Scientist: The target is the Xenorhabdus virulence membrane protein PagC: MTMKKALLFTLVASGFLYGSLAHANSQTVAIGFAQSKVQDFKHINGVNLHYRYEWDYPISIISSFTYMKGSENATQGNMRNHFDLKYYALMAGPAYRINDYVSVYGLLGFAHTKAHLSGSGVSIQQGHRRVVSYKGDDNSTDFAYGAGVEVNPMPNFSVYAGYEGSAIKNHGTRLDINGFNIGVGYRF

The starting nanobody, numbered sequentially along its chain, is: QVQLVESGGSLVQPGGSLRLSCAASGRTDRTYVMGWFRQAPGKEREFVAAIRWLVDVTNYADSAKGRFTLSRDNTKNTVYLQMNSLKPDDTAVYYCAASRSLYPFYYPEDVDYWGQGTQVTVSS

The two are predicted to dock like this:
Amino acid sequence: MTMKKALLFTLVASGFLYGSLAHANSQTVAIGFAQSKVQDFKHINGVNLHYRYEWDYPISIISSFTYMKGSENATQGNMRNHFDLKYYALMAGPAYRINDYVSVYGLLGFAHTKAHLSGSGVSIQQGHRRVVSYKGDDNSTDFAYGAGVEVNPMPNFSVYAGYEGSAIKNHGTRLDINGFNIGVGYRF
Amino acid sequence: QVQLVESGGSLVQPGGSLRLSCAASGRTDRTYVMGWFRQAPGKEREFVAAIRWLVDVTNYADSAKGRFTLSRDNTKNTVYLQMNSLKPDDTAVYYCAASRSLYPFYYPEDVDYWGQGTQVTVSS
């Protein structure tokens, strides 16, 4: 299939769907649960917020804010370690209304992570046991992306499920972050 | 895997300075801690210093504090140990060490990858 034929099919399909999905302006506010797995770390959990603005047109704009946190206590040798992670993401993108009940969406944006690491314990130095401790903080801002499905079982209610991905890239290392969110909203 | 290559070990006089370097290659994106251990003749391998790649934290053994400085070049996956005010007691083979743990190492058994070692001798 050539580029010109693919473009023509897209234009025809858009026109057909636009004519069958015409609506007055509406807004959706949603809140949900978010959970992500951070590579080499525990899961982080939190909340996800959506805001969607729809015109009389099948394509609309959706924005997303996610906050998650998690912490870990770990023992390595005689060291007792504590790691805290906070994750904030802000994304936006297009949503496409397939019919009165179903929409799909894609999101791009950024995630900001804050990490705090600390620990204490015993080290062997020159044949002597020494008490050692450390702590540090760091943060990173990285690309974030997402996609999902929103369903309107009734015109004023929405339910969504989505994927959210990012990474922590810092000092040449990388921790992948992958997760989901699920929530409910009100369309008015 | 990760390969570590040390360089910079030599003979220096007491009070002198020396800079060791360690270049990491291979799959270093999940190597969160790098640092140095040393082993004097007839002694066990002991911790000197470590630096973290993910959360910027540097740790030193008490014997190294104030005299040694660990730094890194993020563009080259390389760490440097600047050793000042060297004493005969600092004579040892210095080993670069790396770990896949998010947490710093203080014991040899916590290290995942070792370099070959570089000899440092402090003598008149």

Colleague: All structures and binding effects here are computed predictions, untested by experiment.

Scientist: What do the binder mutations Tyr32Thr, Val55Lys and Tyr107Leu do together?

Colleague: The modelled interface deteriorates, so the starting design remains our reference. In CDR1, Thr32 loses tyrosine's hydrogen bond to target Asp40 and its packing against Leu175. In CDR3, Leu107 still packs but drops the hydrogen bonds to target Asn78 and Val122. Lys55 in CDR2 leaves target Phe83 for Asp138 and His171. Any of these could contribute.

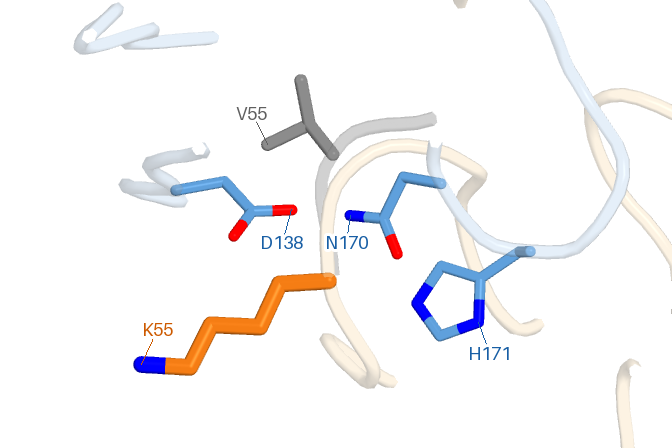
Val55Lys near target Asp138, Asn170 and His171, with the old binder overlaid on the new pose, the old side chain gray, the new orange and the target blue. The close-ups each come from a single predicted structure, whose polar contacts are dashed; the text follows the consensus of the predictions, so the two can differ.

Scientist: How about Asp29Asn, Arg30Tyr and Leu54Tyr?

Colleague: Predicted binding is about level, and the reference stays. Asn29 keeps the backbone hydrogen bond to target Arg174. Tyr30 trades a salt bridge with target Asp40 for a hydrogen bond to Asp176, while Tyr54 exchanges target Asn170 and Leu175 for Phe83, Ala115 and Ile168. Gains and losses may cancel.

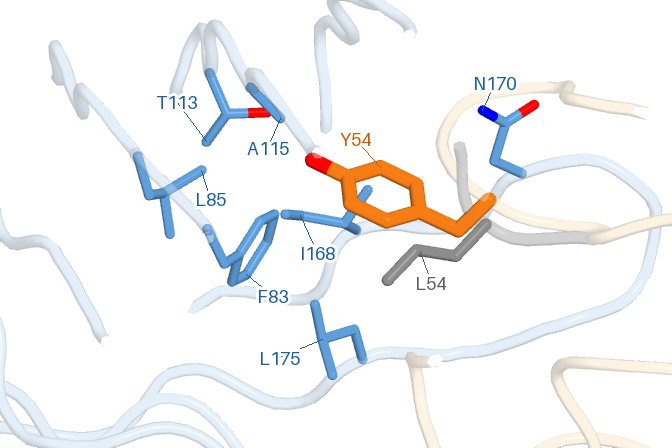
Leu54Tyr among target Phe83, Ala115, Ile168, Asn170 and Leu175.

Scientist: And Thr31Asn with Ser101Thr and Tyr103Ser?

Colleague: This step is predicted to destabilize the complex and is dropped. Tyr103 in CDR3 hydrogen-bonds to target Glu72 and rests against Ala74, Asn81, Phe83 and Leu117, whereas the short serine only grazes Asn81. Thr101 also loses the hydrogen bond to target Gln76, and position 31 stays peripheral. The missing ring is a likely cause, though it is not isolated here.

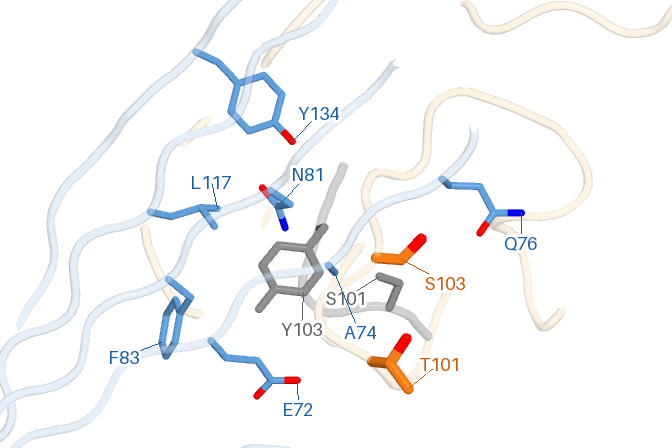
Tyr103Ser and Ser101Thr with target Glu72, Gln76, Asn81 and Phe83.

Scientist: What comes of Trp53Leu, Asp56Asn and Asp110Glu?

Colleague: The modelled interface improves, and all three enter the reference. Glu110, one methylene longer than aspartate, still lies against target Gln76 and now reaches the Gly77 backbone with a hydrogen bond. In CDR2, Leu53 keeps target Thr173 but releases His171, and Asn56 only skims Asp138. The added reach may help, but the credit belongs to the group.

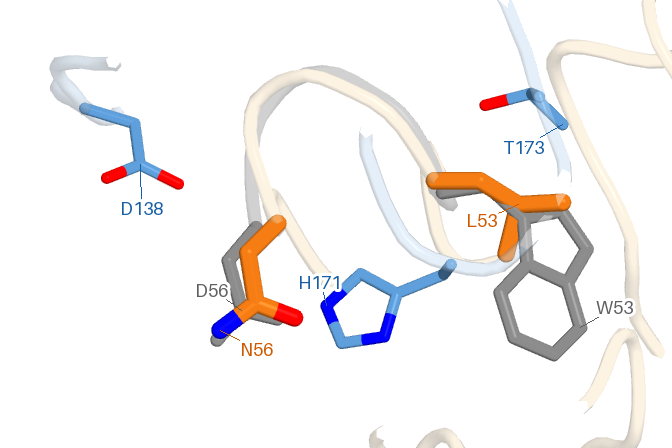
Trp53Leu and Asp56Asn beside target Asp138, His171 and Thr173.

Scientist: From there, what about Leu53Ile and Glu110Leu?

Colleague: The modelled interface deteriorates sharply, so neither is kept. Leu110 has no polar group to bond with target Gly77. Binder Tyr103 and Pro104 lose their backbone hydrogen bonds to target Gln76, and binder Arg30 loses its salt bridge. Ile53 picks up target His171, apparently too little compensation.

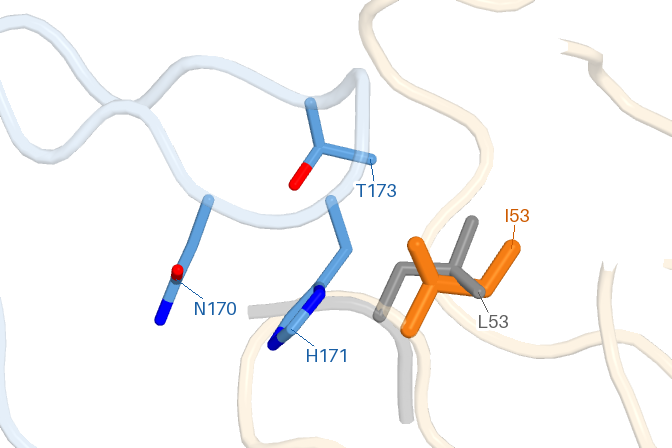
Leu53Ile beside target Asn170, His171 and Thr173.

Scientist: What does Pro104Leu do alone?

Colleague: It is predicted to destabilize the complex, and the reference is unchanged. Leu104 still contacts target Tyr134, but binder positions 103 and 104 both lose their backbone hydrogen bonds to target Gln76. Bonds to target Ile124 and Gln125 also disappear. Proline restricts the backbone, so in this sequence its removal may let CDR3 settle differently.

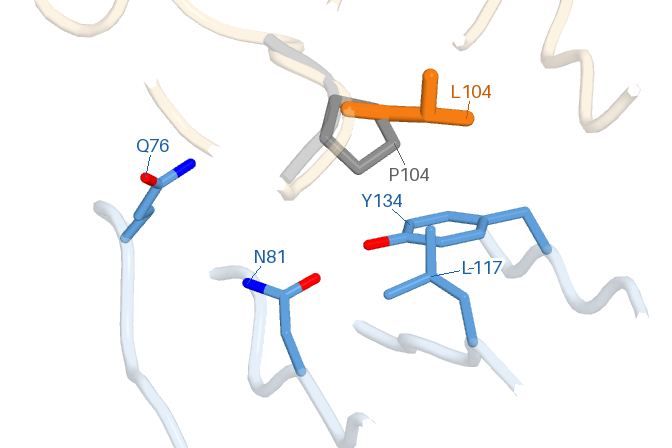
Pro104Leu with target Gln76, Asn81, Leu117 and Tyr134.

Scientist: How does Arg30Tyr fare with Tyr103His?

Colleague: The pair is predicted to destabilize the complex greatly and is discarded. Neither new residue can be placed reliably, so their contacts offer no explanation. Arg30Tyr appeared earlier in a neutral step, which casts suspicion on the smaller, more polar histidine, although the accompanying mutations there may have masked a cost.

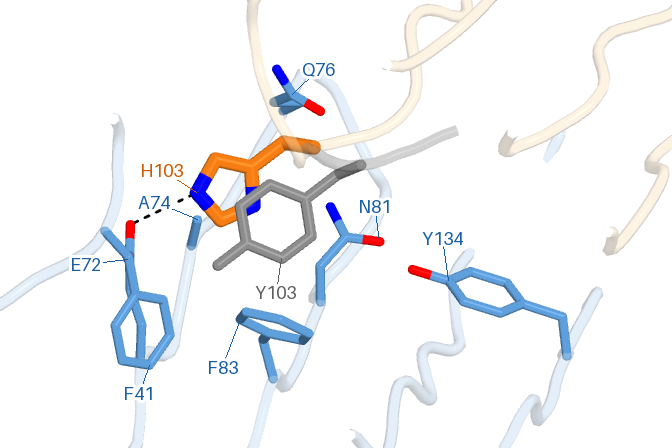
Tyr103His with target Glu72, Ala74, Asn81 and Phe83.

Scientist: And Thr31Ile?

Colleague: The modelled interface holds about steady, and the reference keeps threonine. Binder Ile31 and Asp29 gain backbone hydrogen bonds to target Thr173, while binder Leu53 loses its packing there. Contacts seem to be redistributed without net benefit.

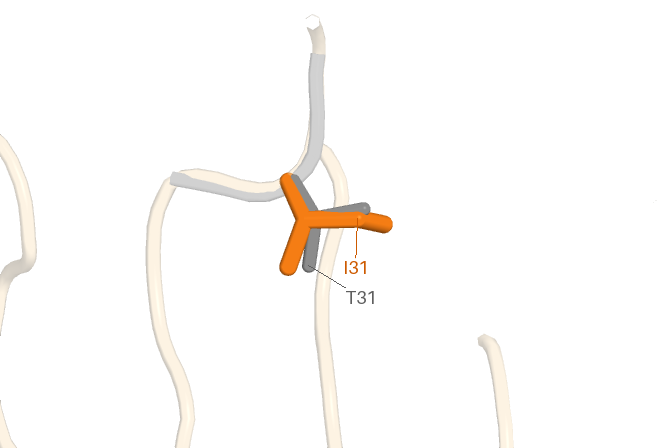
Thr31Ile, with no target residue close enough to draw.

Scientist: What happens with Arg30Phe and Phe105Ile?

Colleague: A large predicted destabilization rules them out. Phe30 still lies against target Gln39 but cannot form arginine's salt bridge with Asp40. Position 105 hardly meets the target before or after, yet binder Tyr103 loses its backbone bond to target Gln76. Lost charge pairing and an indirect effect on CDR3 shape are both plausible.

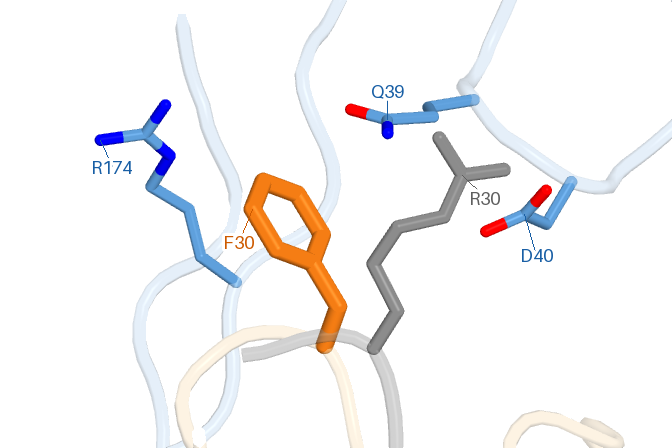
Arg30Phe near target Gln39, Asp40 and Arg174.

Scientist: What about Asp29Ser, Tyr32Phe and Tyr103Phe?

Colleague: The modelled interface deteriorates severely, and the reference stands. Ser29 preserves the backbone bond to target Arg174, and both phenylalanines still pack. However, Phe32 loses the hydrogen bond to target Asp40, and Phe103 loses those to Glu72 and Gln76. This suggests that ring packing is insufficient without one or both hydroxyls donating to the target's carboxylates.

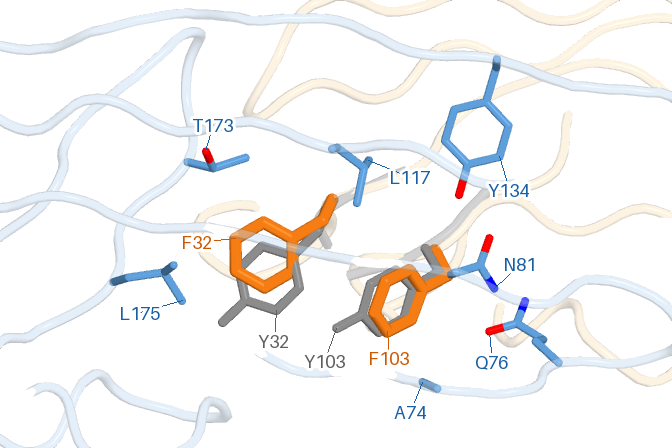
Tyr103Phe and Tyr32Phe with target Ala74, Asn81, Leu117, Thr173 and Leu175.

Scientist: And Asp29Tyr combined with Ser101Arg?

Colleague: They are predicted to destabilize the complex and are left behind. The contacts don't explain why. Tyr29 retains the backbone bond to target Arg174, and Arg101 keeps a hydrogen bond to target Gln76 while adding packing against it.

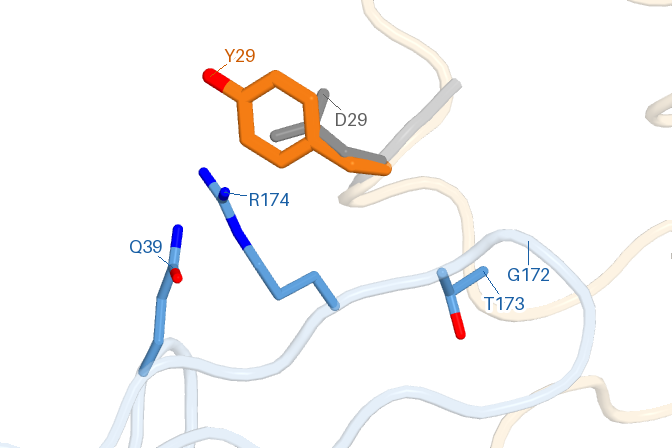
Asp29Tyr near target Gln39, Gly172, Thr173 and Arg174.

Scientist: What does Arg52Asn do alone?

Colleague: It is predicted to stabilize the complex and joins the reference. Both versions of this CDR2 residue touch target Leu117, so the contacts give no clear reason. Perhaps a small neutral amide is easier to accommodate beside that hydrophobic side chain than a long, charged arginine.

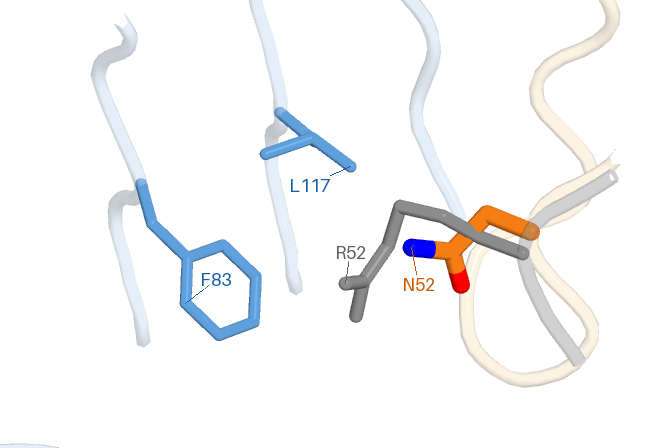
Arg52Asn beside target Phe83 and Leu117.

Scientist: And Tyr103Asn on that background?

Colleague: The modelled interface deteriorates greatly, so tyrosine stays. Asn103 merely brushes target Ala74, Gln76 and Asn81, giving up the Glu72 hydrogen bond and the packing against Phe83 and Leu117. Binder Arg72 also loses a salt bridge to target Asp138. This step isolates position 103, and suggests that a polar group needs tyrosine's reach and broad surface to serve there.

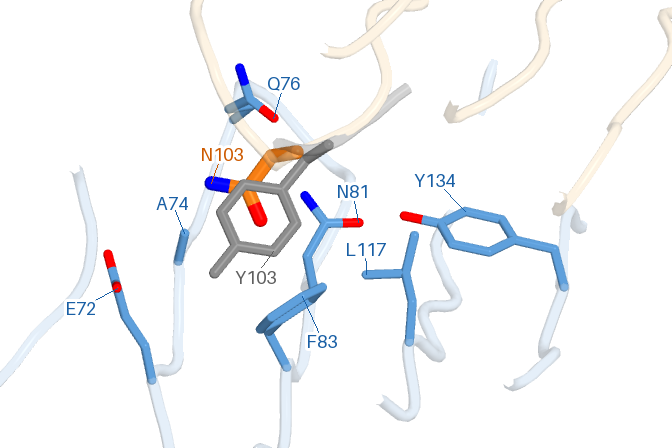
Tyr103Asn among target Glu72, Ala74, Gln76, Asn81, Phe83 and Leu117.

Scientist: How does Pro104Leu fare with Tyr106Asn?

Colleague: The modelled interface improves, and both are carried forward. This time Leu104 keeps the backbone bond to target Gln76 as well as the packing against Tyr134. Asn106 has only glancing contact with target Met79, where tyrosine packed. Elsewhere, binder Tyr32 gains a hydrogen bond to the target's Arg174 backbone, and binder Leu54 meets target Ile168. A smaller residue at 106 may let the loop accommodate leucine, but Asn52 is also new since Pro104Leu appeared alone.

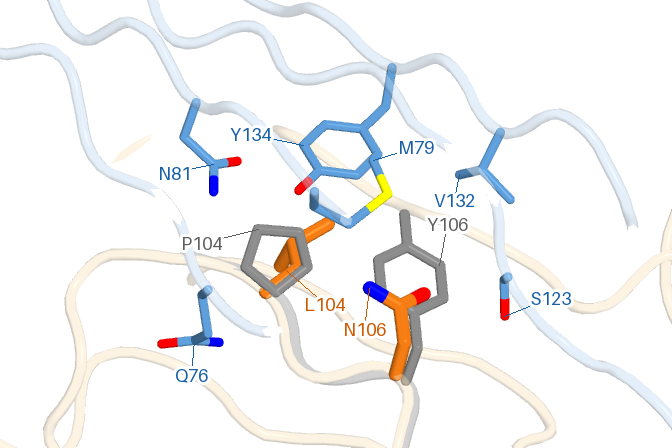
Pro104Leu and Tyr106Asn with target Gln76, Met79, Ser123 and Tyr134.

Scientist: What about Thr31Val?

Colleague: Predicted stability is essentially unchanged, and the mutation is not adopted. As with isoleucine, binder positions 31 and 29 gain backbone bonds to target Thr173. Meanwhile, binder Tyr32 loses its contacts with target Thr173 and Arg174, possibly offsetting them.

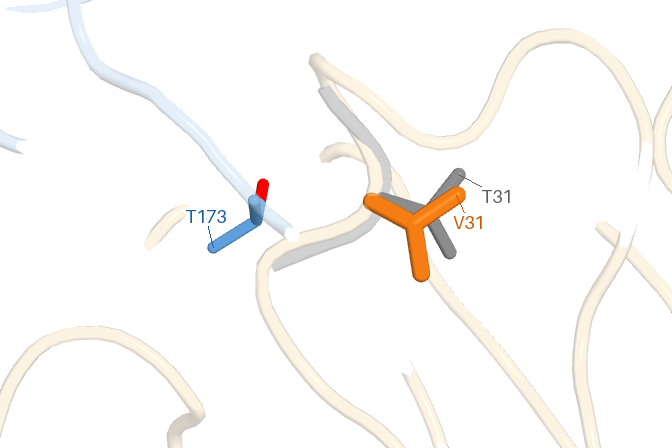
Thr31Val beside target Thr173.

Scientist: Which design is best overall?

Colleague: The one carrying Arg52Asn, Trp53Leu, Asp56Asn, Pro104Leu, Tyr106Asn and Asp110Glu. Its interface is confidently modelled and predicted to be far better than the starting one. Its sequence is: QVQLVESGGSLVQPGGSLRLSCAASGRTDRTYVMGWFRQAPGKEREFVAAINLLVNVTNYADSAKGRFTLSRDNTKNTVYLQMNSLKPDDTAVYYCAASRSLYLFNYPEEVDYWGQGTQVTVSS

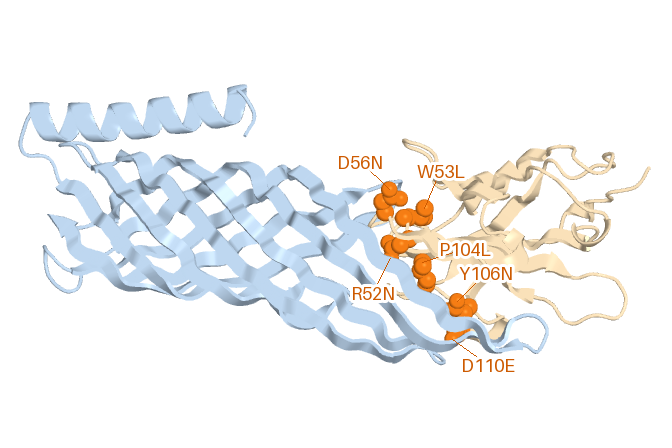
The final complex, with the target pale blue, the binder pale orange and side chains that differ from the start as orange spheres.

Scientist: So what does this target want from a binder?

Colleague: Most clearly, the predictions favor tyrosine at binder position 103, with its ring against target Phe83 and Leu117 and its hydroxyl reaching Glu72. Nearby, they favor hydrogen bonds to target Gln76 from Ser101 and the CDR3 backbone, plus a glutamate at 110 that reaches target Gly77. In CDR1, Arg30 and Tyr32 appear to suit the target's acidic Asp40, though that evidence comes from combined mutations.

In CDR2, the predictions prefer asparagine to arginine at 52, while the aliphatic Leu53, Leu54, Val55 and Val57 supply packing. Framework residues Asp62 and Arg72 add salt bridges to target Arg130 and Asp138, respectively, although no mutation probes them. Binder position 31 tolerates valine or isoleucine without benefit.

The predictions discourage shrinking Tyr103, removing both hydroxyls at 32 and 103, and combinations that put phenylalanine at 30 or leucine at 110. Leucine at 104 is favored only in the design with Asn52 and Asn106, where the loop keeps its backbone bonds to target Gln76.